Changing a minibinder against halobacterial RecA

The target is the recombinase RecA from Halobacteria.

Target sequence: MSLSDSEGFAVESLPIENVENGTSILLTGDDTTAPRTVFARLVAADSERRSIVLSTDVDGRTVQRSLEREKSESGNRSWVLTCEGPEGGDEITVVDDIGDLTGLGMEFSSLLASSQQSARRFRAGIFLCSSICREVDDTRSVYRFLNTNFLTQLRRDDGIGVRALDTSAELETDVRSMVAGMETSFSARIDVEETEPDRATLSLAGPSADDEMTTISF

Starting binder sequence: MSNQEIFEILYEIYKILFKEIDEIEDLIEESSDSDDIDELEAIKEDLEKIQQEVLDIMIYLRNNQ

Computed backbone of the complex, before any changes:
């Protein structure tokens, strides 16, 4: 893969180039294994970066192991905010309520700050934004967290992020409208479709990308 | 006053700013007057800057307790 990486973010085996710092990739998929695998591949950091993950469904060690499976040593370069225990040193923080957006924002920013000595550059991700939407009654506050507060932190620290959305989730109509609004704040969209238990098709789309498809194995 | 007490006061301020910025965004969406929108956008930008400064101080206090 030729990487014209002047200001961008690229992932080995994915045709994603020139994602600007301070923006995010919208990752969509259903309730299968493939979206988590793609998320981990996008977020797993090399030795020049760190990974900061907000996880809504699994504990921090499970997140770290999923990153490690996709890129060697990346588990050791990751910090996780989750609602599933237990905590783990400075690297794994547990919150009681993913619906507390001000608390999530504060804890996420704290992990960004505390991890900064490890590496200047980072990849961040939220798996799953749809779970946050399900827990919060105030749709405007969720919109602000996902599109404004999260992106502001990325832009300020030159980060690149991945926001994952479960398209099979039963979401209220107002939430669906808010999710559609998220598409206007990303450089690329990756749609994941698991085609076999160990294979998936990725479709790249969005305002800055041509439609492209590729296949991964896991 | 302890760093923890200062942190807690700042956290209340941070929550207020979060709410005020939400309300200003609602007002912008409801407005059709471009001068009003420009004024509201300027206020929002100032509040967001203040909110970020509050957050930076809060994180510093937590990390230096």
């Amino acid at each position: 893969m030729s990487l014209s990486d002047s200001e961008g973010f690229a992932v080995e085996s994915l045709p994603i180039e020139n994602v600007e710092n301070g923006t995010s990739i919208l990752l969509t998929g259903d309730d299968t294994t493939a979206p988590r695998t793609v998320f981990a591949r996008l977020v797993a950091a090399d030795s020049e970066r760190r990974s900061i993950v907000l996880s809504t469904d699994v504990d921090g060690r499970t997140v770290q192991r999923s990153l490690e499976r996709e890129k060697s040593e990346s588990g050791n370069r990751s910090w996780v905010l989750t609602c599933e225990g237990p905590e783990g040193g400075d690297e794994i923080t547990v919150v009681d309520d993913i619906g507390d957006l001000t608390g999530l924002g504060m804890e996420f920013s704290s992990l960004l700050a505390s991890s900064q000595q490890s590496a200047r550059r980072f990849r961040a991700g939220i798996f799953l934004c749809s779970s946050i939407c399900r827990e919060v009654d105030d749709t405007r506050s969720v919109y602000r967290f996902l599109n404004t507060n999260f992106l502001t932190q990325l832009r300020r620290d030159d980060g690149i992020g991945v926001r994952a959305l479960d398209t099979s989730a039963e979401l209220e109509t107002d939430v669906r409208s808010m999710v559609a609004g998220m598409e206007t704040s990303f450089s690329a969209r990756i749609d994941v479709e698991e085609t076999e238990p160990d294979r998936a098709t990725l479709s790249l789309a969005g305002p800055s990308a041509d439609d492209e498809m590729t296949t991964i194995s896991f | 006053m302890s760093n923890q007490e200062i942190f807690e006061i700042l956290y209340e301020i941070y929550k207020i700013l979060f709410k005020e910025i939400d309300e200003i965004e609602d007002l912008i969406e409801e407005s059709s007057d471009s001068d009003d929108i420009d004024e509201l956008e300027a206020i929002k930008e100032d509040l967001e800057k203040i909110q970020q400064e509050v957050l930076d101080i809060m994180i510093y206090l937590r990390n230096n307790q």

Every structure and every effect on binding described here is computed, not measured.

Before F7L with R62L goes on the order sheet, is the pair predicted to hurt binding? Neither old residue has reliable contacts, since the starting binder has no settled position on the target. Yes, predicted binding suffers, and the start remains the incumbent. The variant is also unsettled, so contacts cannot explain why.

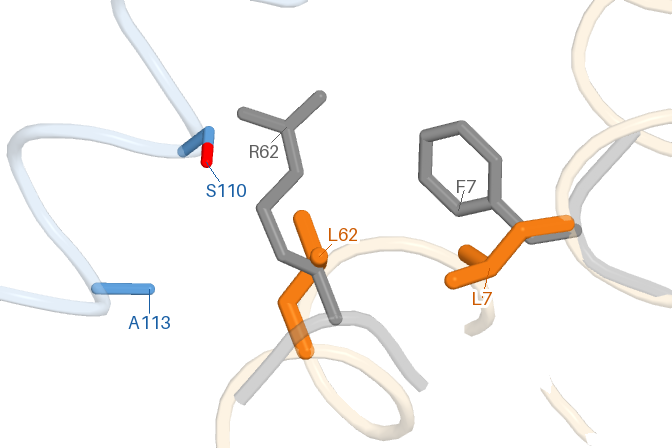
F7L and R62L with target S110 and A113; old side chains are gray, new ones orange and target residues blue. In every panel, a dashed line is a polar contact in that particular model; the discussion ignores those that don't recur across predictions.

Would a variant with D56N and I59E, both in the binder's second helix, outcompete the incumbent? No, it is expected to lose. Again, no dependable structure offers a reason.

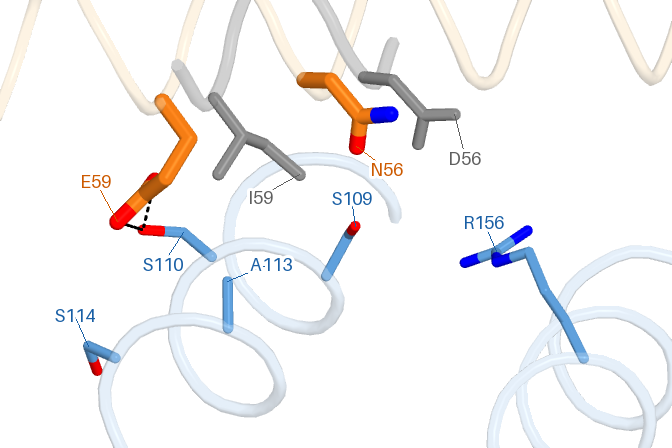
D56N and I59E with target S109, S110, A113, S114 and R156.

Where does Y14F, in the first helix, land when paired with D56N? It is predicted to fall below the incumbent. The binder still cannot be placed reliably, and neither change can be blamed alone.

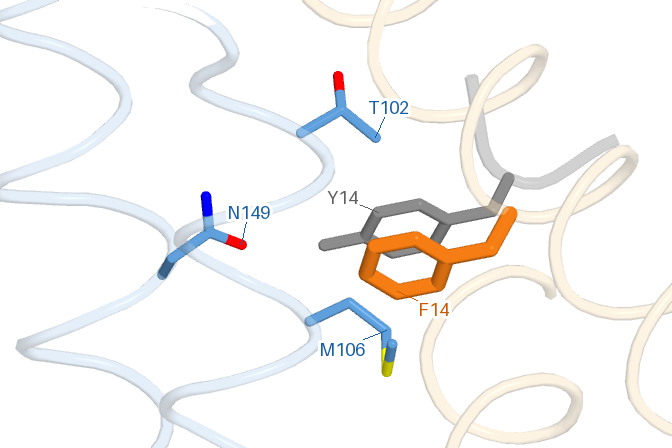
Y14F with target T102, M106 and N149.

What do E48Q and Q52H, a turn apart on the second helix, do to the interaction? They tighten it in the model, and both are carried forward. The binder now settles into place: Q48 grazes target T148, and H52 rests against target T152 and R156. The ring may supply useful packing, though the two changes are not tested separately.

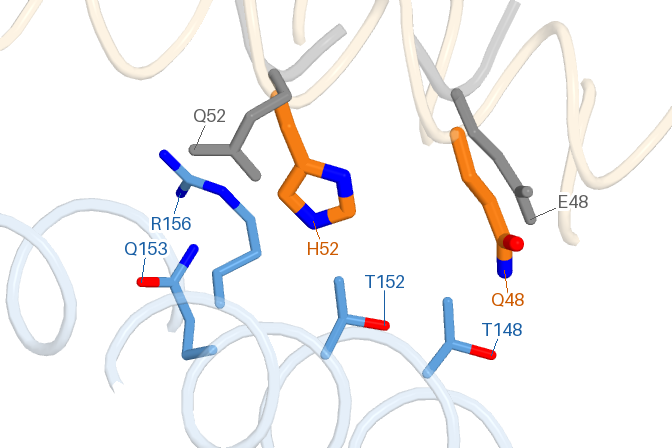
E48Q and Q52H with target T148, T152, Q153 and R156.

Binder Y14 lies against target T102. How would you characterise the outcome of Y14Q? Predicted binding is impaired, and the incumbent stays. The variant has no clear placement, suggesting that the aromatic ring helps seat the first helix.

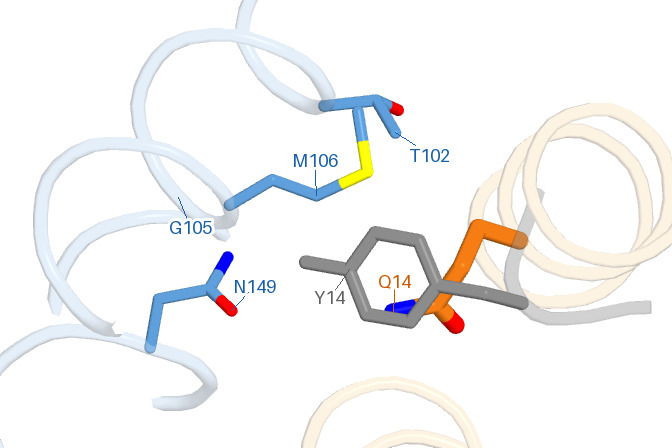
Y14Q with target T102, G105, M106 and N149.

Binder Q51 brushes target N149, while I59 sits against target S109, S110 and A113. Is it true, as a colleague thinks, that Q51T with I59L binds more poorly? No, predicted binding is comparable, and the incumbent stays. T51 makes no lasting contact and L59 keeps only target S110, so these positions appear to tolerate some variation.

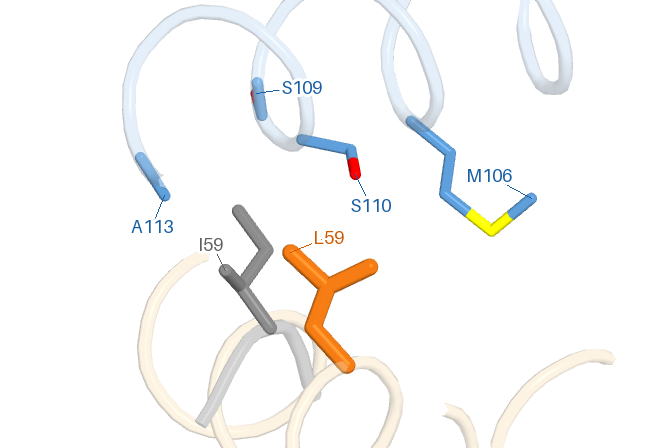
I59L with target M106, S109, S110 and A113.

Binder K15 lightly touches target T102, and D26 forms salt bridges with target R140 and R144. Does K15Y with D26W hurt binding? Yes, predicted binding suffers greatly, and the binder loses its defined position. Removing an acid from beside two arginines is a plausible cause, but the tyrosine may contribute.

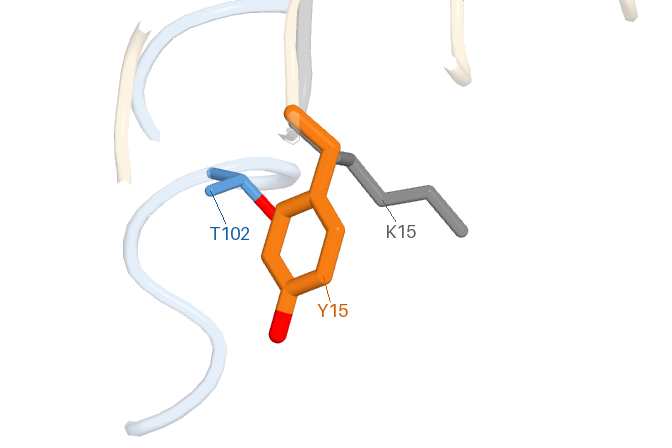
K15Y with target T102.

Binder Y11 skims target T102, G103 and M106, while R62 leans on target M106 and forms a salt bridge with E107. Would Y11R with R62E outcompete the incumbent? No, it is expected to lose by a wide margin. No reliable complex emerges. E62 may repel target E107, although losing the ring at position 11 could also matter.

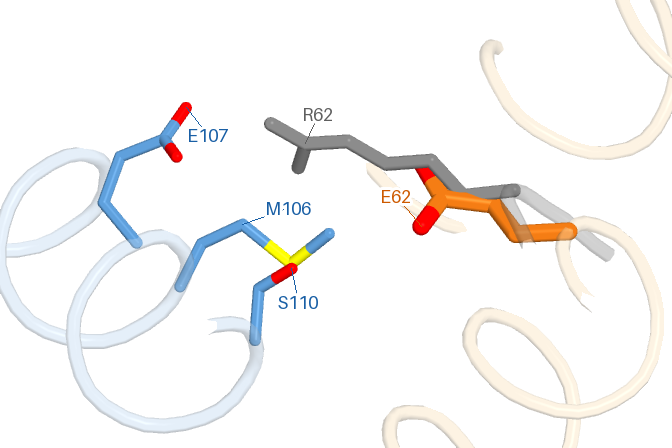
R62E with target M106, E107 and S110.

Binder F18 nestles against target L101, T102 and F145, whereas K49 has no stable partner. Where does F18Y with K49E land? Above the incumbent in predicted binding, so both changes are kept. Y18 packs against target T102, and E49 forms a salt bridge with target R156. Elsewhere, binder H52, D56 and I59 lose contacts with target T152, R156 and S109, respectively. The charge reversal plausibly suits the arginine, but its share of the gain is unknown.

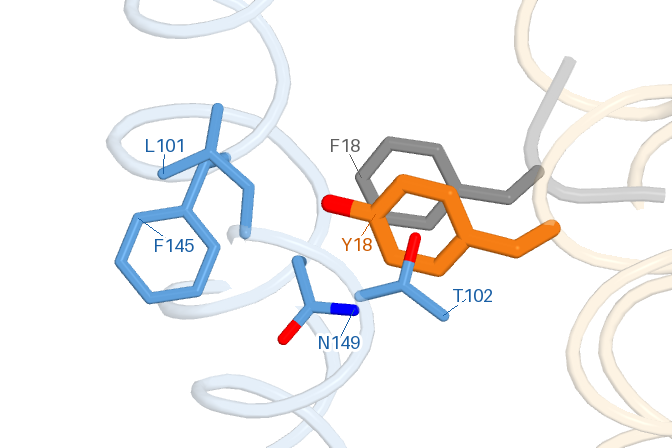
F18Y with target L101, T102, F145 and N149.

Binder Y11 now rests on target M106. What does Y11M do to the interaction? It loosens the modelled interaction sharply, leaving no trustworthy placement. A flexible methionine apparently cannot stand in for tyrosine's broad ring and hydroxyl.

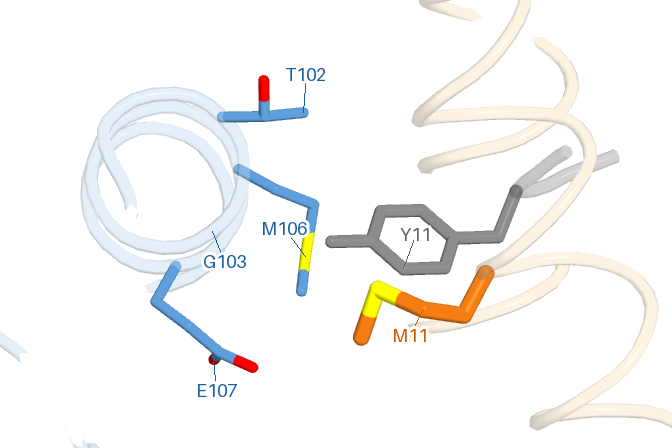
Y11M with target T102, G103, M106 and E107.

Binder Y14 now covers target T102 and M106. How would you characterise the outcome of Y14K? Predicted binding is severely impaired, and the binder no longer settles. As with glutamine, a flexible polar chain seems a poor substitute for a ring on this largely uncharged patch.

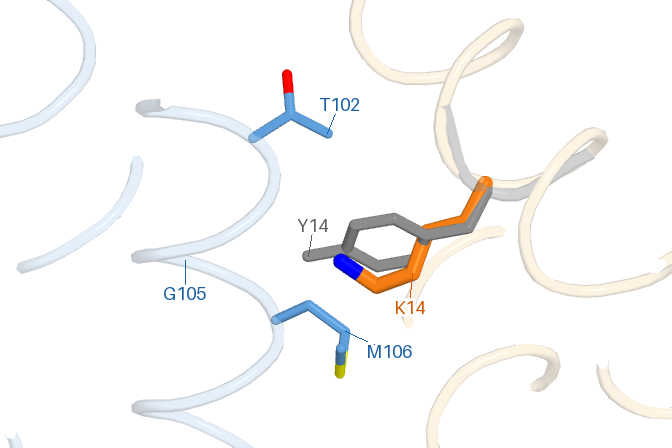
Y14K with target T102, G105 and M106.

Binder D22 packs against target R144 and forms a salt bridge with it. Is a colleague justified in thinking that D22L binds more poorly? Yes, the prediction agrees. L22 keeps the packing but loses the salt bridge, and new contacts from binder H52 to target R156 and binder R62 to target M106 do not compensate. A greasy side chain may be ill suited beside this charged group.

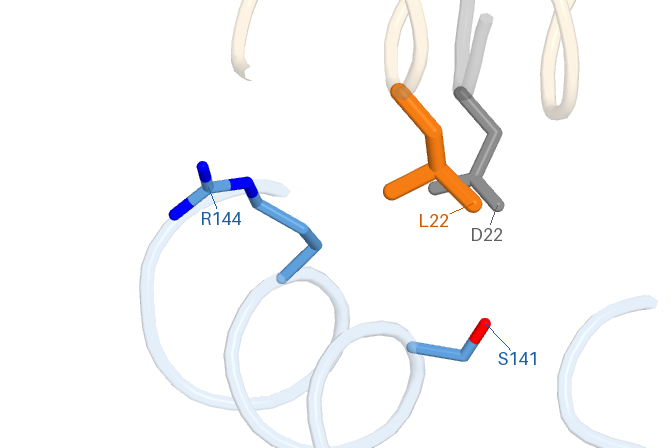
D22L with target S141 and R144.

Does D22N, which replaces that same partner of target R144, hurt binding? No, it is actually predicted to help, and it joins the incumbent. N22 also keeps the packing without the salt bridge. Lost charge alone therefore cannot explain the leucine round; the position more likely prefers a small polar side chain.

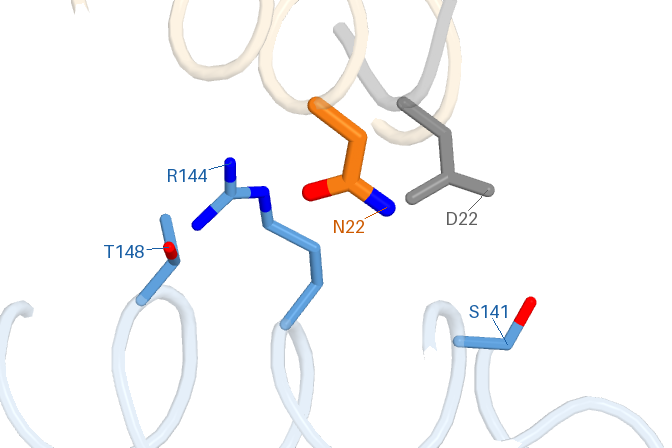
D22N with target S141, R144 and T148.

Binder E25 also lies against target R144. Would E25F outcompete the incumbent? Yes, it is expected to, and it is carried forward. F25 spreads across target Y143, R144 and N147, where a ring probably covers more surface than glutamate can. Binder F7 gains packing with target M106, and Y14 gains hydrogen bonds to the backbone of target T102 and M106. Meanwhile, binder Y11, K15 and Y18 lose contacts with target G103, T102 and N149, respectively.

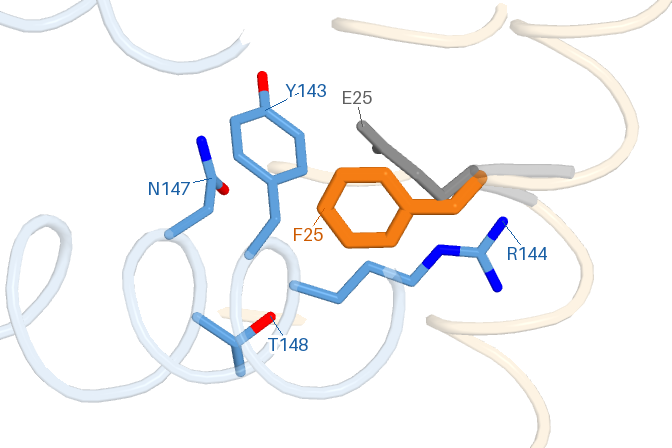
E25F with target Y143, R144, N147 and T148.

Binder H52 packs against target T152, Q153 and R156, and hydrogen bonds to Q153 and the backbone of T148. Where does H52F land? Far below the incumbent in predicted binding. F52 lies against target N149, T152 and R156, but its side chain cannot form those hydrogen bonds, and binder Y18 loses one to target N149. This site seems to need histidine's polar nitrogens as well as its ring.

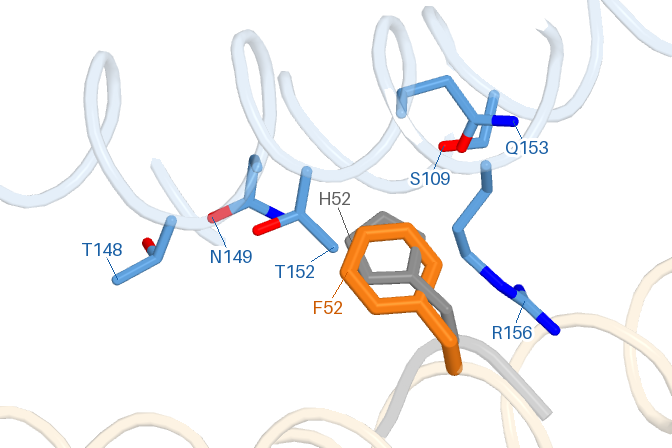
H52F with target T148, N149, T152, Q153 and R156.

Binder Q51 only grazes target T148. What does Q51Y do to the interaction? It tightens the modelled interaction and is kept. Y51 packs against target T148 and N149 and hydrogen bonds to the latter. Binder Y18 and L55 gain packing with target T148 and S109, respectively, while hydrogen bonds from Y18 to target N149 and H52 to target Q153 disappear. Tyrosine likely fills space that glutamine leaves open while still offering a polar tip.

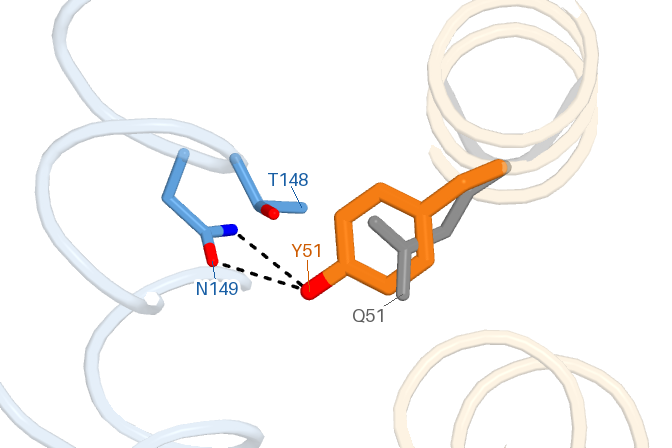
Q51Y with target T148 and N149.

The best design carries F18Y, D22N, E25F, E48Q, K49E, Q51Y and Q52H. It is predicted to bind far better than the start, with a confidently modelled interface.

Final binder sequence: MSNQEIFEILYEIYKILYKEINEIFDLIEESSDSDDIDELEAIKEDLQEIYHEVLDIMIYLRNNQ

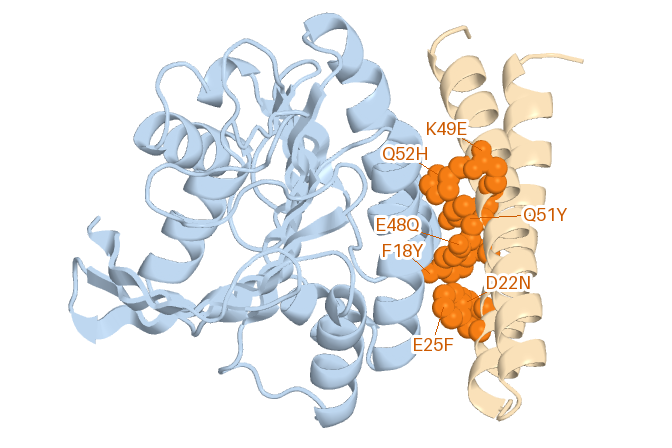
The final complex, with the target pale blue, the binder pale orange and side chains that differ from the start as orange spheres.

On the binder's first helix, the predictions favor aromatic residues: Y11 and Y14 near target T102 and M106, supported by F7 and Y18, and F25 against target Y143, R144 and N147. Position 22 does best with a small, neutral, polar asparagine, while the acids D26 and E29 pair with the target's R140 and R144 patch.

On the second helix, they favor rings that also hydrogen bond, Y51 and H52, joined by Q48 around target T148. In the final model, binder E49 and D56 pair with target R156, the hydrophobic L55, M58 and I59 gather on target M106, and R62 pairs with target E107.

The predictions argue against flexible replacements for the tyrosines at binder positions 11 and 14, leucine at 22 and phenylalanine at 52. Removing binder D26 or R62 also looks risky, though that evidence comes only from paired changes.